# Tuning a nanobody against an MGMT family protein

We begin with a nanobody whose three CDR loops rest against a largely helical patch on an MGMT family protein from Verrucomicrobiae. Every structure and every effect on binding here is computed, not measured.

Target sequence: MAAAGSEASERLRAEVLRLVALIPEGRFTTYGSIAFRLKVNPRRVAWFLARLSPEEAGVLPWHRVVAAEGRISRGMDPALRAEQQELLEAEGLEIDGKGFVLDPDRHFHAIRS

Starting nanobody: QVQLQESGGGLVQPGGSLRLSCAASGTISNILLMGWYRQAPGKERELVASITWRGRTYYAESVEGRFTISRDNVKNTLYLQMNSLKPEDTAMYYCRDIGSGSWGQGTQVTVSS

Computed backbone of the complex, before any changes:
Amino acid sequence: MAAAGSEASERLRAEVLRLVALIPEGRFTTYGSIAFRLKVNPRRVAWFLARLSPEEAGVLPWHRVVAAEGRISRGMDPALRAEQQELLEAEGLEIDGKGFVLDPDRHFHAIRS
Amino acid sequence: QVQLQESGGGLVQPGGSLRLSCAASGTISNILLMGWYRQAPGKERELVASITWRGRTYYAESVEGRFTISRDNVKNTLYLQMNSLKPEDTAMYYCRDIGSGSWGQGTQVTVSS
């Protein structure tokens, strides 16, 4: 039933956004870490973050969520990849030419269960 | 949820200019990342240009310096100014809300003497 599925999806969305809001400046987490905590597929987390409103994107640190090993996702649109990199660099992270955050273990924000 | 309607296509001589427009309606508040794609006969649809809500842009190498993407976030309208058009720019041009994956119906651009 569409309404019940919509309610569950809205609750999951709220949980994703809450976890994202907690990521500290100068740190990152991964789609996989959030997905593991919420017992969902990492693509589902990416799906919600791709559909933020402009107001949400202005206040939520979506840029602090990257792919495994601290990599800016190659699946992202090139304009959005560049924007994510600039935002991370403004927070003091270094990103190599292949899109990986350097010293990822030092900058990783773990999602506690 | 987002409905997209392109306009501004047409027949133009080489060296000419066209301005494409894409009006977005529906659940407009979710449009963070917009782009123009094109598809020539027998070829795959390719990204031409994209733009984030904050105005960060990307251009395919084949159009950089000749095309300019822009958006009016008040009117929720996406534009593509196409200058110095070449026969190889002939294609069906599509507007896309990249985050949601929604496509417009397309507008034909034909560059021919």

Residues are numbered sequentially along each chain, without an antibody scheme. CDR2 makes most of the contact. Its Ser50 and Thr52 hydrogen-bond to the target's Asp77 and Glu83, respectively. Its Arg54 leans on target Glu83, and its Arg56 forms a salt bridge with target Glu86. The same loop lays Trp53 against target Pro54, and Tyr58 against target Pro78 and Ala79.

In CDR1, Leu32 meets target Leu52, Pro54 and Ala57, while Leu33 meets target Asp77 and Leu80. Framework Leu47 touches target Pro78, and the backbone of Gly99 in CDR3 hydrogen-bonds to target Arg51. Each trial modifies the best design so far, which we call the parent sequence.

## Trial 1: W53D

W53D is predicted to weaken binding sharply. The CDR2 tryptophan lies against target Pro54, and with aspartate there the nanobody has no reliable placement. Aromatic faces pack well on proline rings, and a small carboxylate is probably a poor substitute. We keep Trp53.

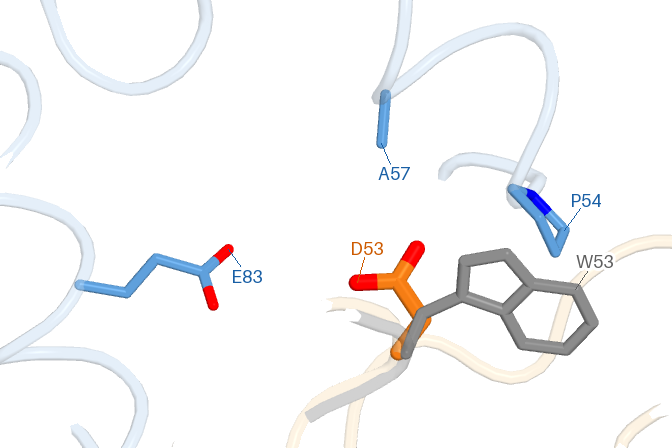
W53D laid onto the parent's pose, with the old side chain gray, the new one orange, and target Pro54, Ala57 and Glu83 blue. These views use one predicted model apiece and draw its polar contacts as dashes; the description keeps to bonds found in a majority of the models.

## Trial 2: I98K

With I98K, computed binding goes up. The CDR3 isoleucine only grazes target Asp77, whereas lysine forms a salt bridge with it. Pairing with that acid plausibly accounts for the gain in this background, and the variant becomes the parent sequence.

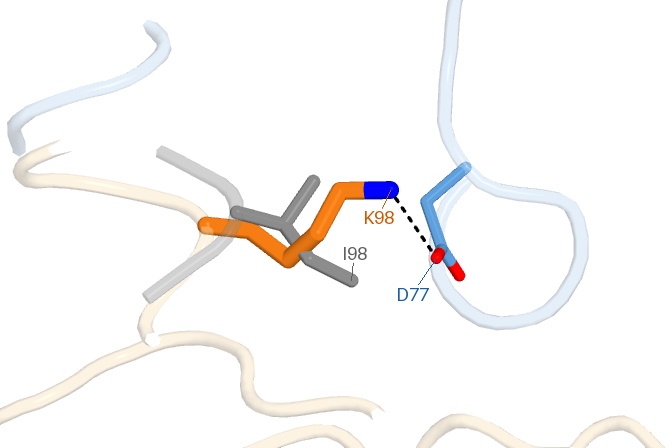
I98K beside target Asp77.

## Trial 3: G99A

G99A sends computed binding down. The CDR3 backbone keeps its hydrogen bond to target Arg51, and binder Leu32 even gains contact with target Leu52, so the contacts do not explain the loss. Perhaps the loop benefits from glycine's flexibility. Gly99 stays.

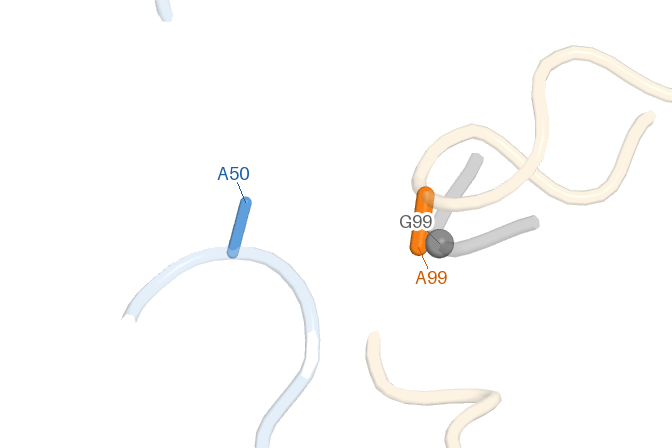
G99A near target Ala50.

## Trial 4: R54N

The swap R54N is predicted to weaken binding greatly. In the parent sequence, this CDR2 arginine now forms a salt bridge with target Glu83. Asparagine is shorter and neutral, and the variant finds no convincing pose, possibly because it cannot make that pairing. We keep the arginine.

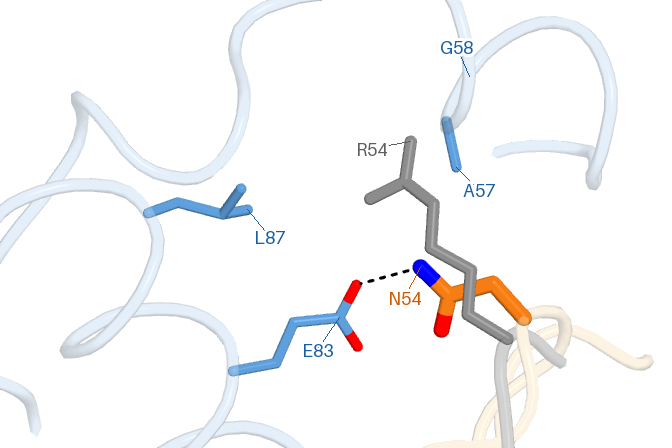
R54N with target Ala57, Gly58, Glu83 and Leu87.

## Trial 5: L33R/S50Y/R54Y

Computed binding falls steeply with L33R/S50Y/R54Y. In the parent sequence, Leu33 rests on target Asp77, Ser50 hydrogen-bonds to it, and Arg54 pairs with target Glu83. The variant cannot be placed with confidence. Crowding around the aspartate and loss of the salt bridge are both plausible, but we cannot separate them. None of the swaps is kept.

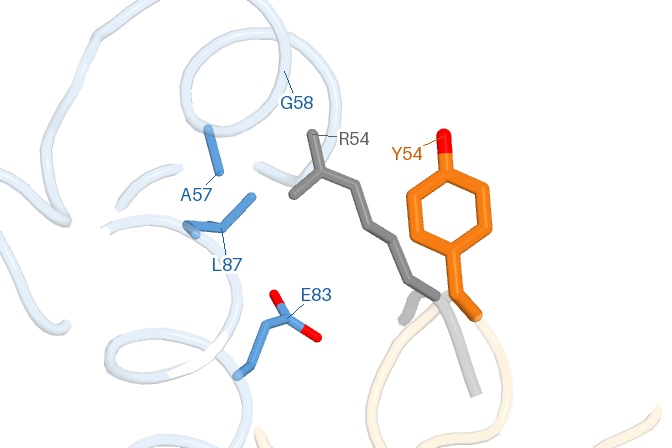
R54Y laid onto the parent's pose, with target Ala57, Gly58, Glu83 and Leu87.

## Trial 6: R54K

R54K is predicted to weaken binding by a wide margin. Lysine retains the positive charge that arginine offers target Glu83, yet no dependable pose emerges. Charge alone therefore seems insufficient here; arginine's reach and its flat, hydrogen-bonding guanidinium group may matter too. Arg54 remains.

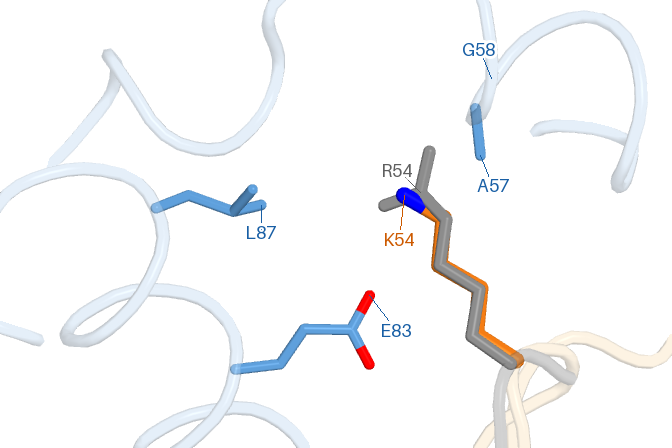
R54K with target Ala57, Gly58, Glu83 and Leu87.

## Trial 7: R56E

With R56E, computed binding goes far down. This CDR2 arginine lies against target Ala82 and pairs with Glu86 on the same helix. Glutamate leaves the nanobody's placement uncertain, probably because it brings a negative charge to an acidic surface. The parent sequence stands.

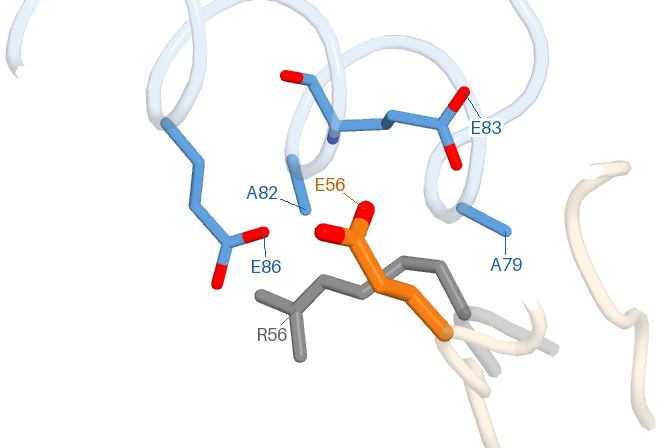
R56E laid onto the parent's pose, with target Ala79, Ala82, Glu83 and Glu86.

## Trial 8: L32S/W53F/Y58E

Together, L32S/W53F/Y58E are predicted to weaken binding severely. Beforehand, binder Leu32 touches target Ala57, Trp53 covers target Pro54, and Tyr58 covers target Pro78 and Ala79. Afterward, there is no trustworthy pose. Each swap removes nonpolar surface, a likely cost, although none can be singled out. We drop all three.

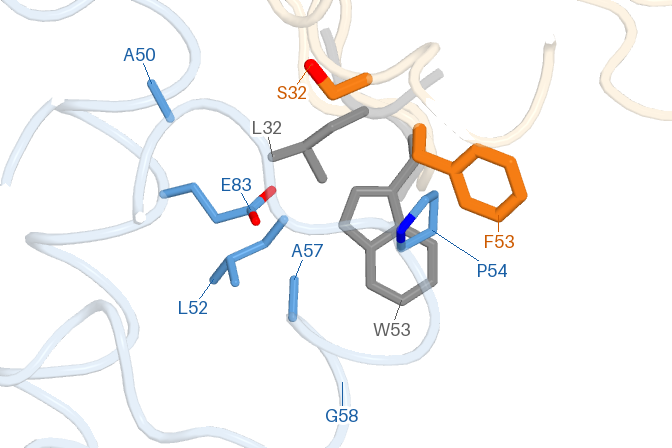
L32S/W53F laid onto the parent's pose, with target residues including Leu52, Pro54 and Ala57.

## Trial 9: L33V

L33V is predicted to strengthen binding. Valine keeps this CDR1 position against target Asp77 and adds target Leu80, while binder Leu32 picks up target Leu52. The shorter side chain may let the loop settle more comfortably against the surface. Val33 joins the parent sequence.

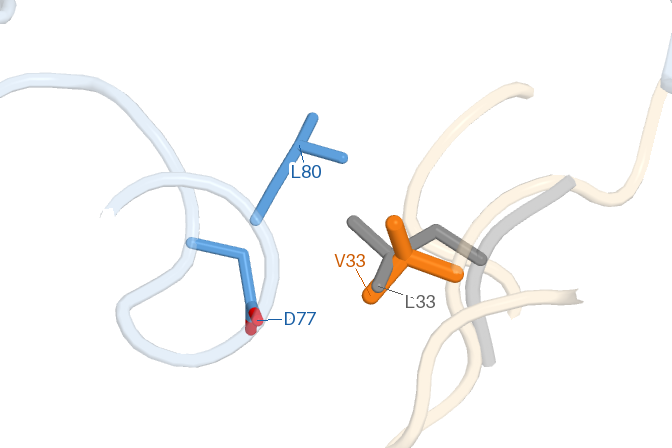
L33V beside target Asp77 and Leu80.

## Trial 10: R56S/T57I/Y58N

R56S/T57I/Y58N brings computed binding down sharply. Binder Arg56 runs along target Ala82, Glu83 and Glu86; serine reaches only Glu83, making a hydrogen bond there but losing the Glu86 salt bridge. Binder position 57 just brushes target Ala79 either way, and Asn58 still meets target Pro78 and Ala79. Losing the charge, the aromatic ring or both could be responsible. These swaps are set aside.

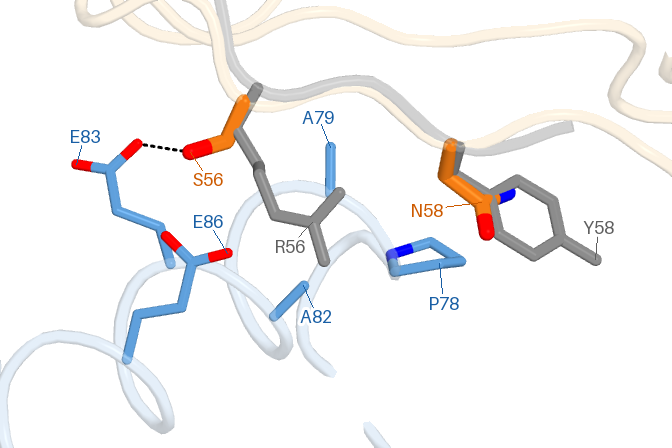
R56S/Y58N with target Pro78, Ala79, Ala82, Glu83 and Glu86.

## Trial 11: R56P

R56P is predicted to weaken binding. Proline still touches target Glu83, but gives up arginine's contact with target Ala82 and its salt bridge to target Glu86. That suggests a role for a long, positive side chain, though proline may also constrain the backbone. We do not carry it forward.

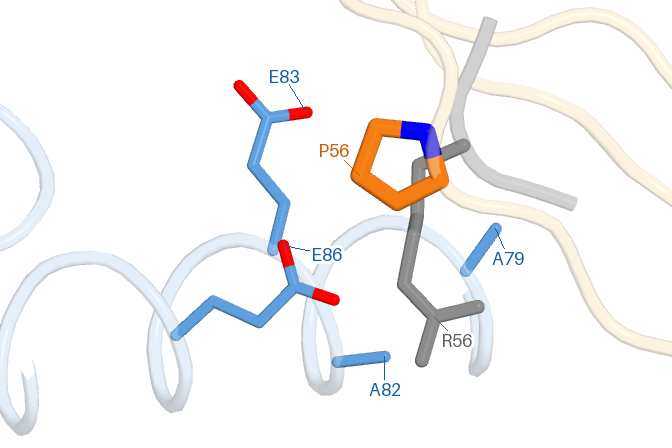
R56P facing target Ala79, Ala82, Glu83 and Glu86.

## Trial 12: G55D/R56K/Y58F

Computed binding goes up with G55D/R56K/Y58F. In CDR2, position 55 has no lasting target contact before or after. Lys56 preserves the salt bridge to target Glu86 and lies along target Ala82 and Glu83. Phe58 covers target Pro78 and Ala79 as tyrosine does, and binder Trp53 gains contact with target Trp62.

Both the charge and the ring survive, so the gain may reflect a subtle adjustment of the loop, but we cannot assign it to one swap. All three enter the parent sequence.

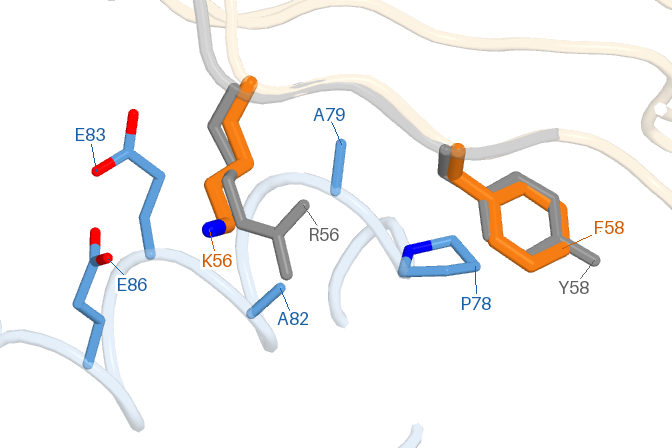
R56K/Y58F with target Pro78, Ala79, Ala82, Glu83 and Glu86.

## Trial 13: L32W

L32W lowers computed binding. The CDR1 leucine touches target Leu52 and Pro54. Tryptophan keeps the former, loses the latter and reaches target Ala50, Trp62 and Leu80; binder Val33 also gains contact with that Leu80. Touching more of the target need not mean fitting it better, and the large ring may be awkward here. Leu32 stays.

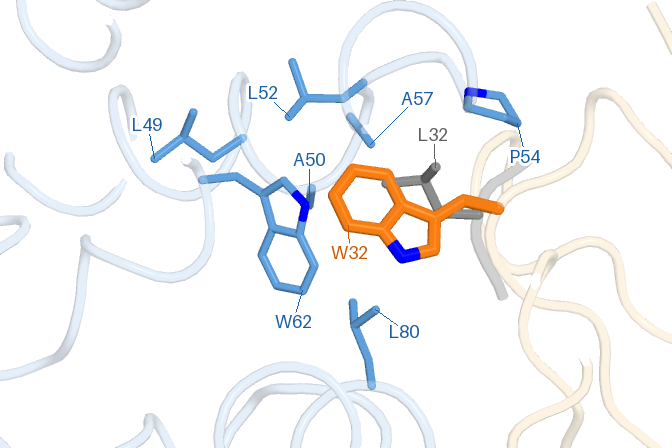
L32W among target residues including Ala50, Leu52, Pro54, Trp62 and Leu80.

## Trial 14: K98A

K98A is predicted to strengthen binding. In the current parent sequence, the lysine touches target Asp77 but no longer forms a salt bridge. Alanine makes no persistent contact, and binder Thr52 loses its contact with target Leu80, so the contacts offer no direct explanation. Possibly a long, charged side chain becomes a burden once it is unpaired. We carry Ala98 forward.

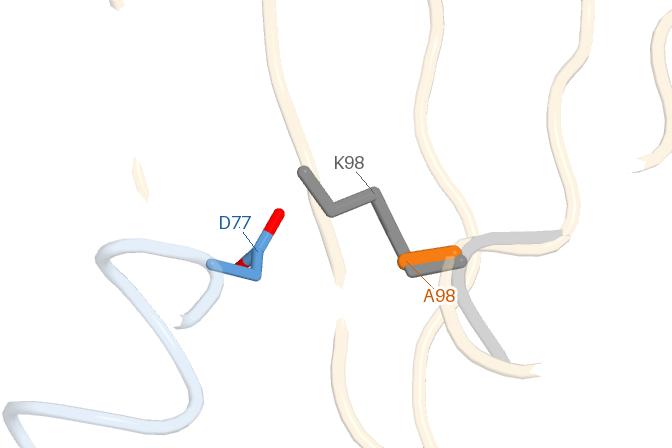
K98A beside target Asp77.

## Trial 15: V33I

With V33I, computed binding drops steeply. Both side chains rest on target Asp77, and isoleucine also reaches target Leu80, so no lost contact accounts for the drop. Valine has now outperformed both leucine and isoleucine, which suggests that size matters more here than touching target Leu80. We keep Val33.

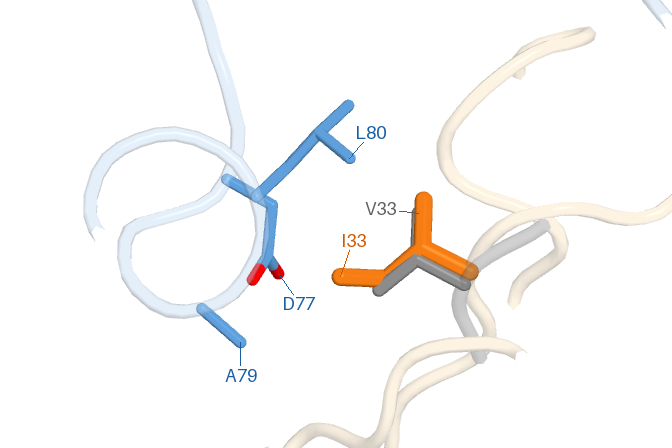
V33I with target Asp77, Ala79 and Leu80.

## Trial 16: N30W/R54H/S100D

N30W/R54H/S100D is predicted to weaken binding greatly. Asn30 in CDR1 hydrogen-bonds to the backbone of target Arg51 and nestles against it and target Leu52; tryptophan merely skims target Leu52, Ser53 and Pro54. Binder His54 replaces the salt bridge to target Glu83 with a hydrogen bond, while CDR3 position 100 hardly meets target Arg51 in either form.

Binder Leu32 also leaves target Leu52 and Pro54 for target Leu80, which binder Thr52 now touches too. A disturbed CDR1 and the lost charge pair could each contribute. The parent sequence is unchanged.

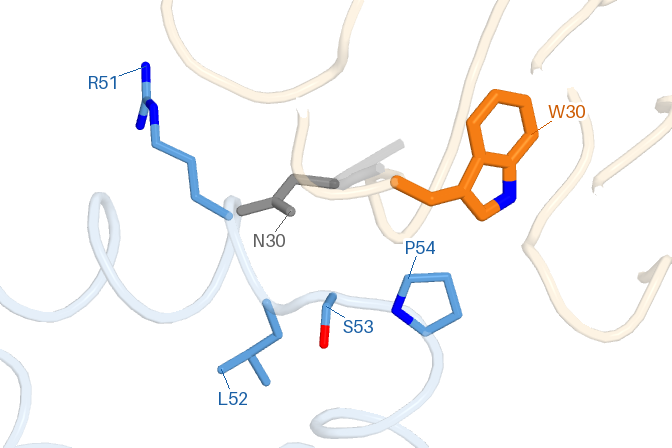
N30W beside target Arg51, Leu52, Ser53 and Pro54.

## Trial 17: F58R

F58R sends computed binding far down. Phenylalanine covers target Pro78 and Ala79, and with arginine the complex has no well-defined pose. This nonpolar spot at the start of a helix probably suits a ring much better than a flexible, charged chain. Phe58 remains.

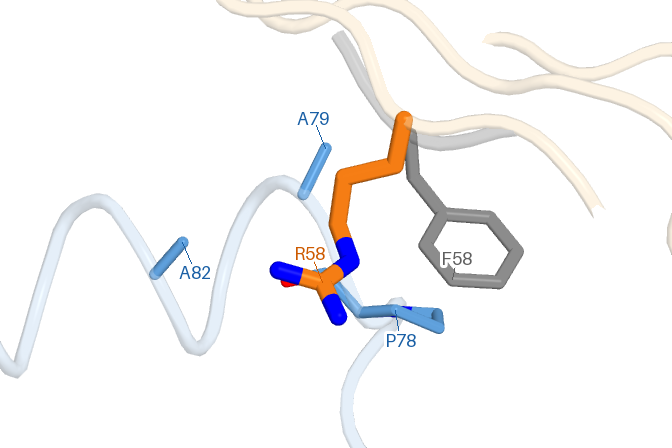
F58R laid onto the parent's pose, with target Pro78, Ala79 and Ala82.

## Trial 18: K56R

K56R leaves computed binding about the same. Both residues lie along target Ala82 and Glu83 and pair with target Glu86. Arginine adds a salt bridge to that Glu83 without a clear benefit. Either long cation seems to serve here, in contrast to binder position 54. The parent sequence keeps lysine.

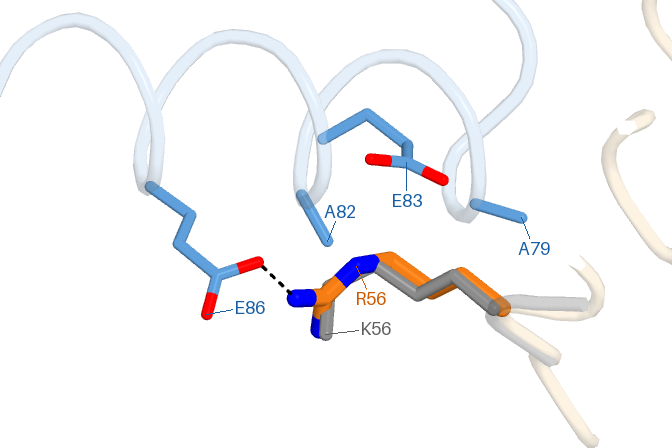
K56R facing target Ala79, Ala82, Glu83 and Glu86.

## Trial 19: A98V

With A98V, predicted binding is essentially unchanged. Alanine has no stable target contact and valine only brushes target Asp77, while binder Val33 gains contact with target Leu80. This peripheral position appears to accept either small side chain. Ala98 stays.

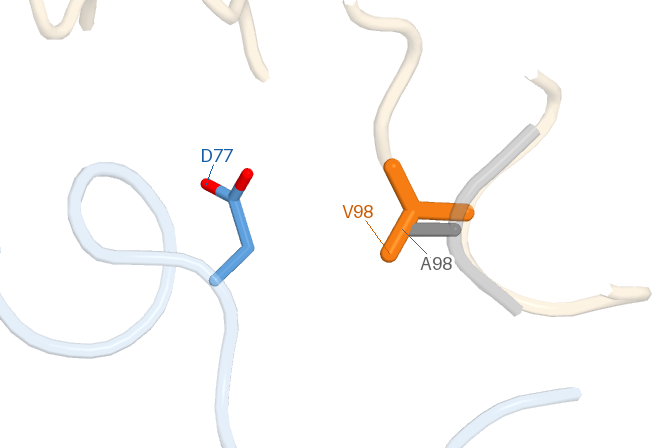
A98V beside target Asp77.

## The resulting design: L33V/G55D/R56K/Y58F/I98A

The best design is the one from trial 14, which differs from the start by L33V/G55D/R56K/Y58F/I98A. It is predicted to bind far more strongly than the starting nanobody, and its interface is modelled with confidence.

Final sequence: QVQLQESGGGLVQPGGSLRLSCAASGTISNILVMGWYRQAPGKERELVASITWRDKTFYAESVEGRFTISRDNVKNTLYLQMNSLKPEDTAMYYCRDAGSGSWGQGTQVTVSS

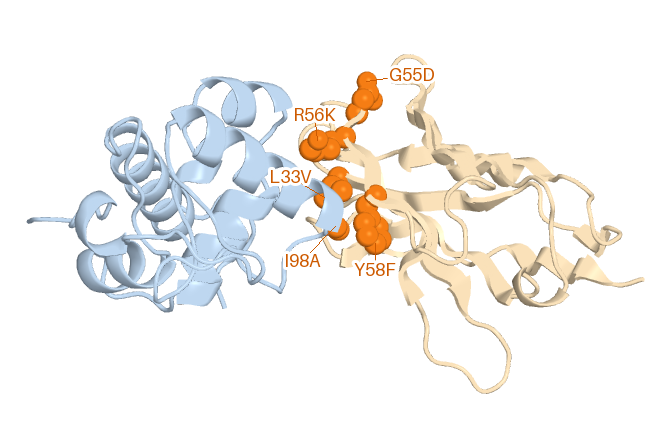
The whole final complex, with the target pale blue, the binder pale orange, and side chains that differ from the start as orange spheres.

## What this target wants from a binder

The predictions favor a CDR2 that offers positive charge to the target's acidic helix and aromatic rings to its prolines. Binder position 54 prefers arginine opposite target Glu83, and even lysine is a poor replacement. Position 56 accepts lysine or arginine opposite target Glu86. Binder Trp53 suits the patch around target Pro54, and phenylalanine or tyrosine at position 58 suits target Pro78 and Ala79.

Around this core, the favored binder has valine at 33, leucine at 32 and glycine at 99, and a small residue suffices at 98. It also retains hydrogen bonds from Asn30, Ser50 and Thr52 to target Arg51, Asp77 and Glu83, respectively, though no trial tests those binder positions alone.

The predictions argue against putting charges in place of the rings, removing the positive charge at binder positions 54 or 56, and adding bulk at 32, 33 or 99. On this surface, they reward side chains of matching size and chemistry more consistently than they reward extra contact.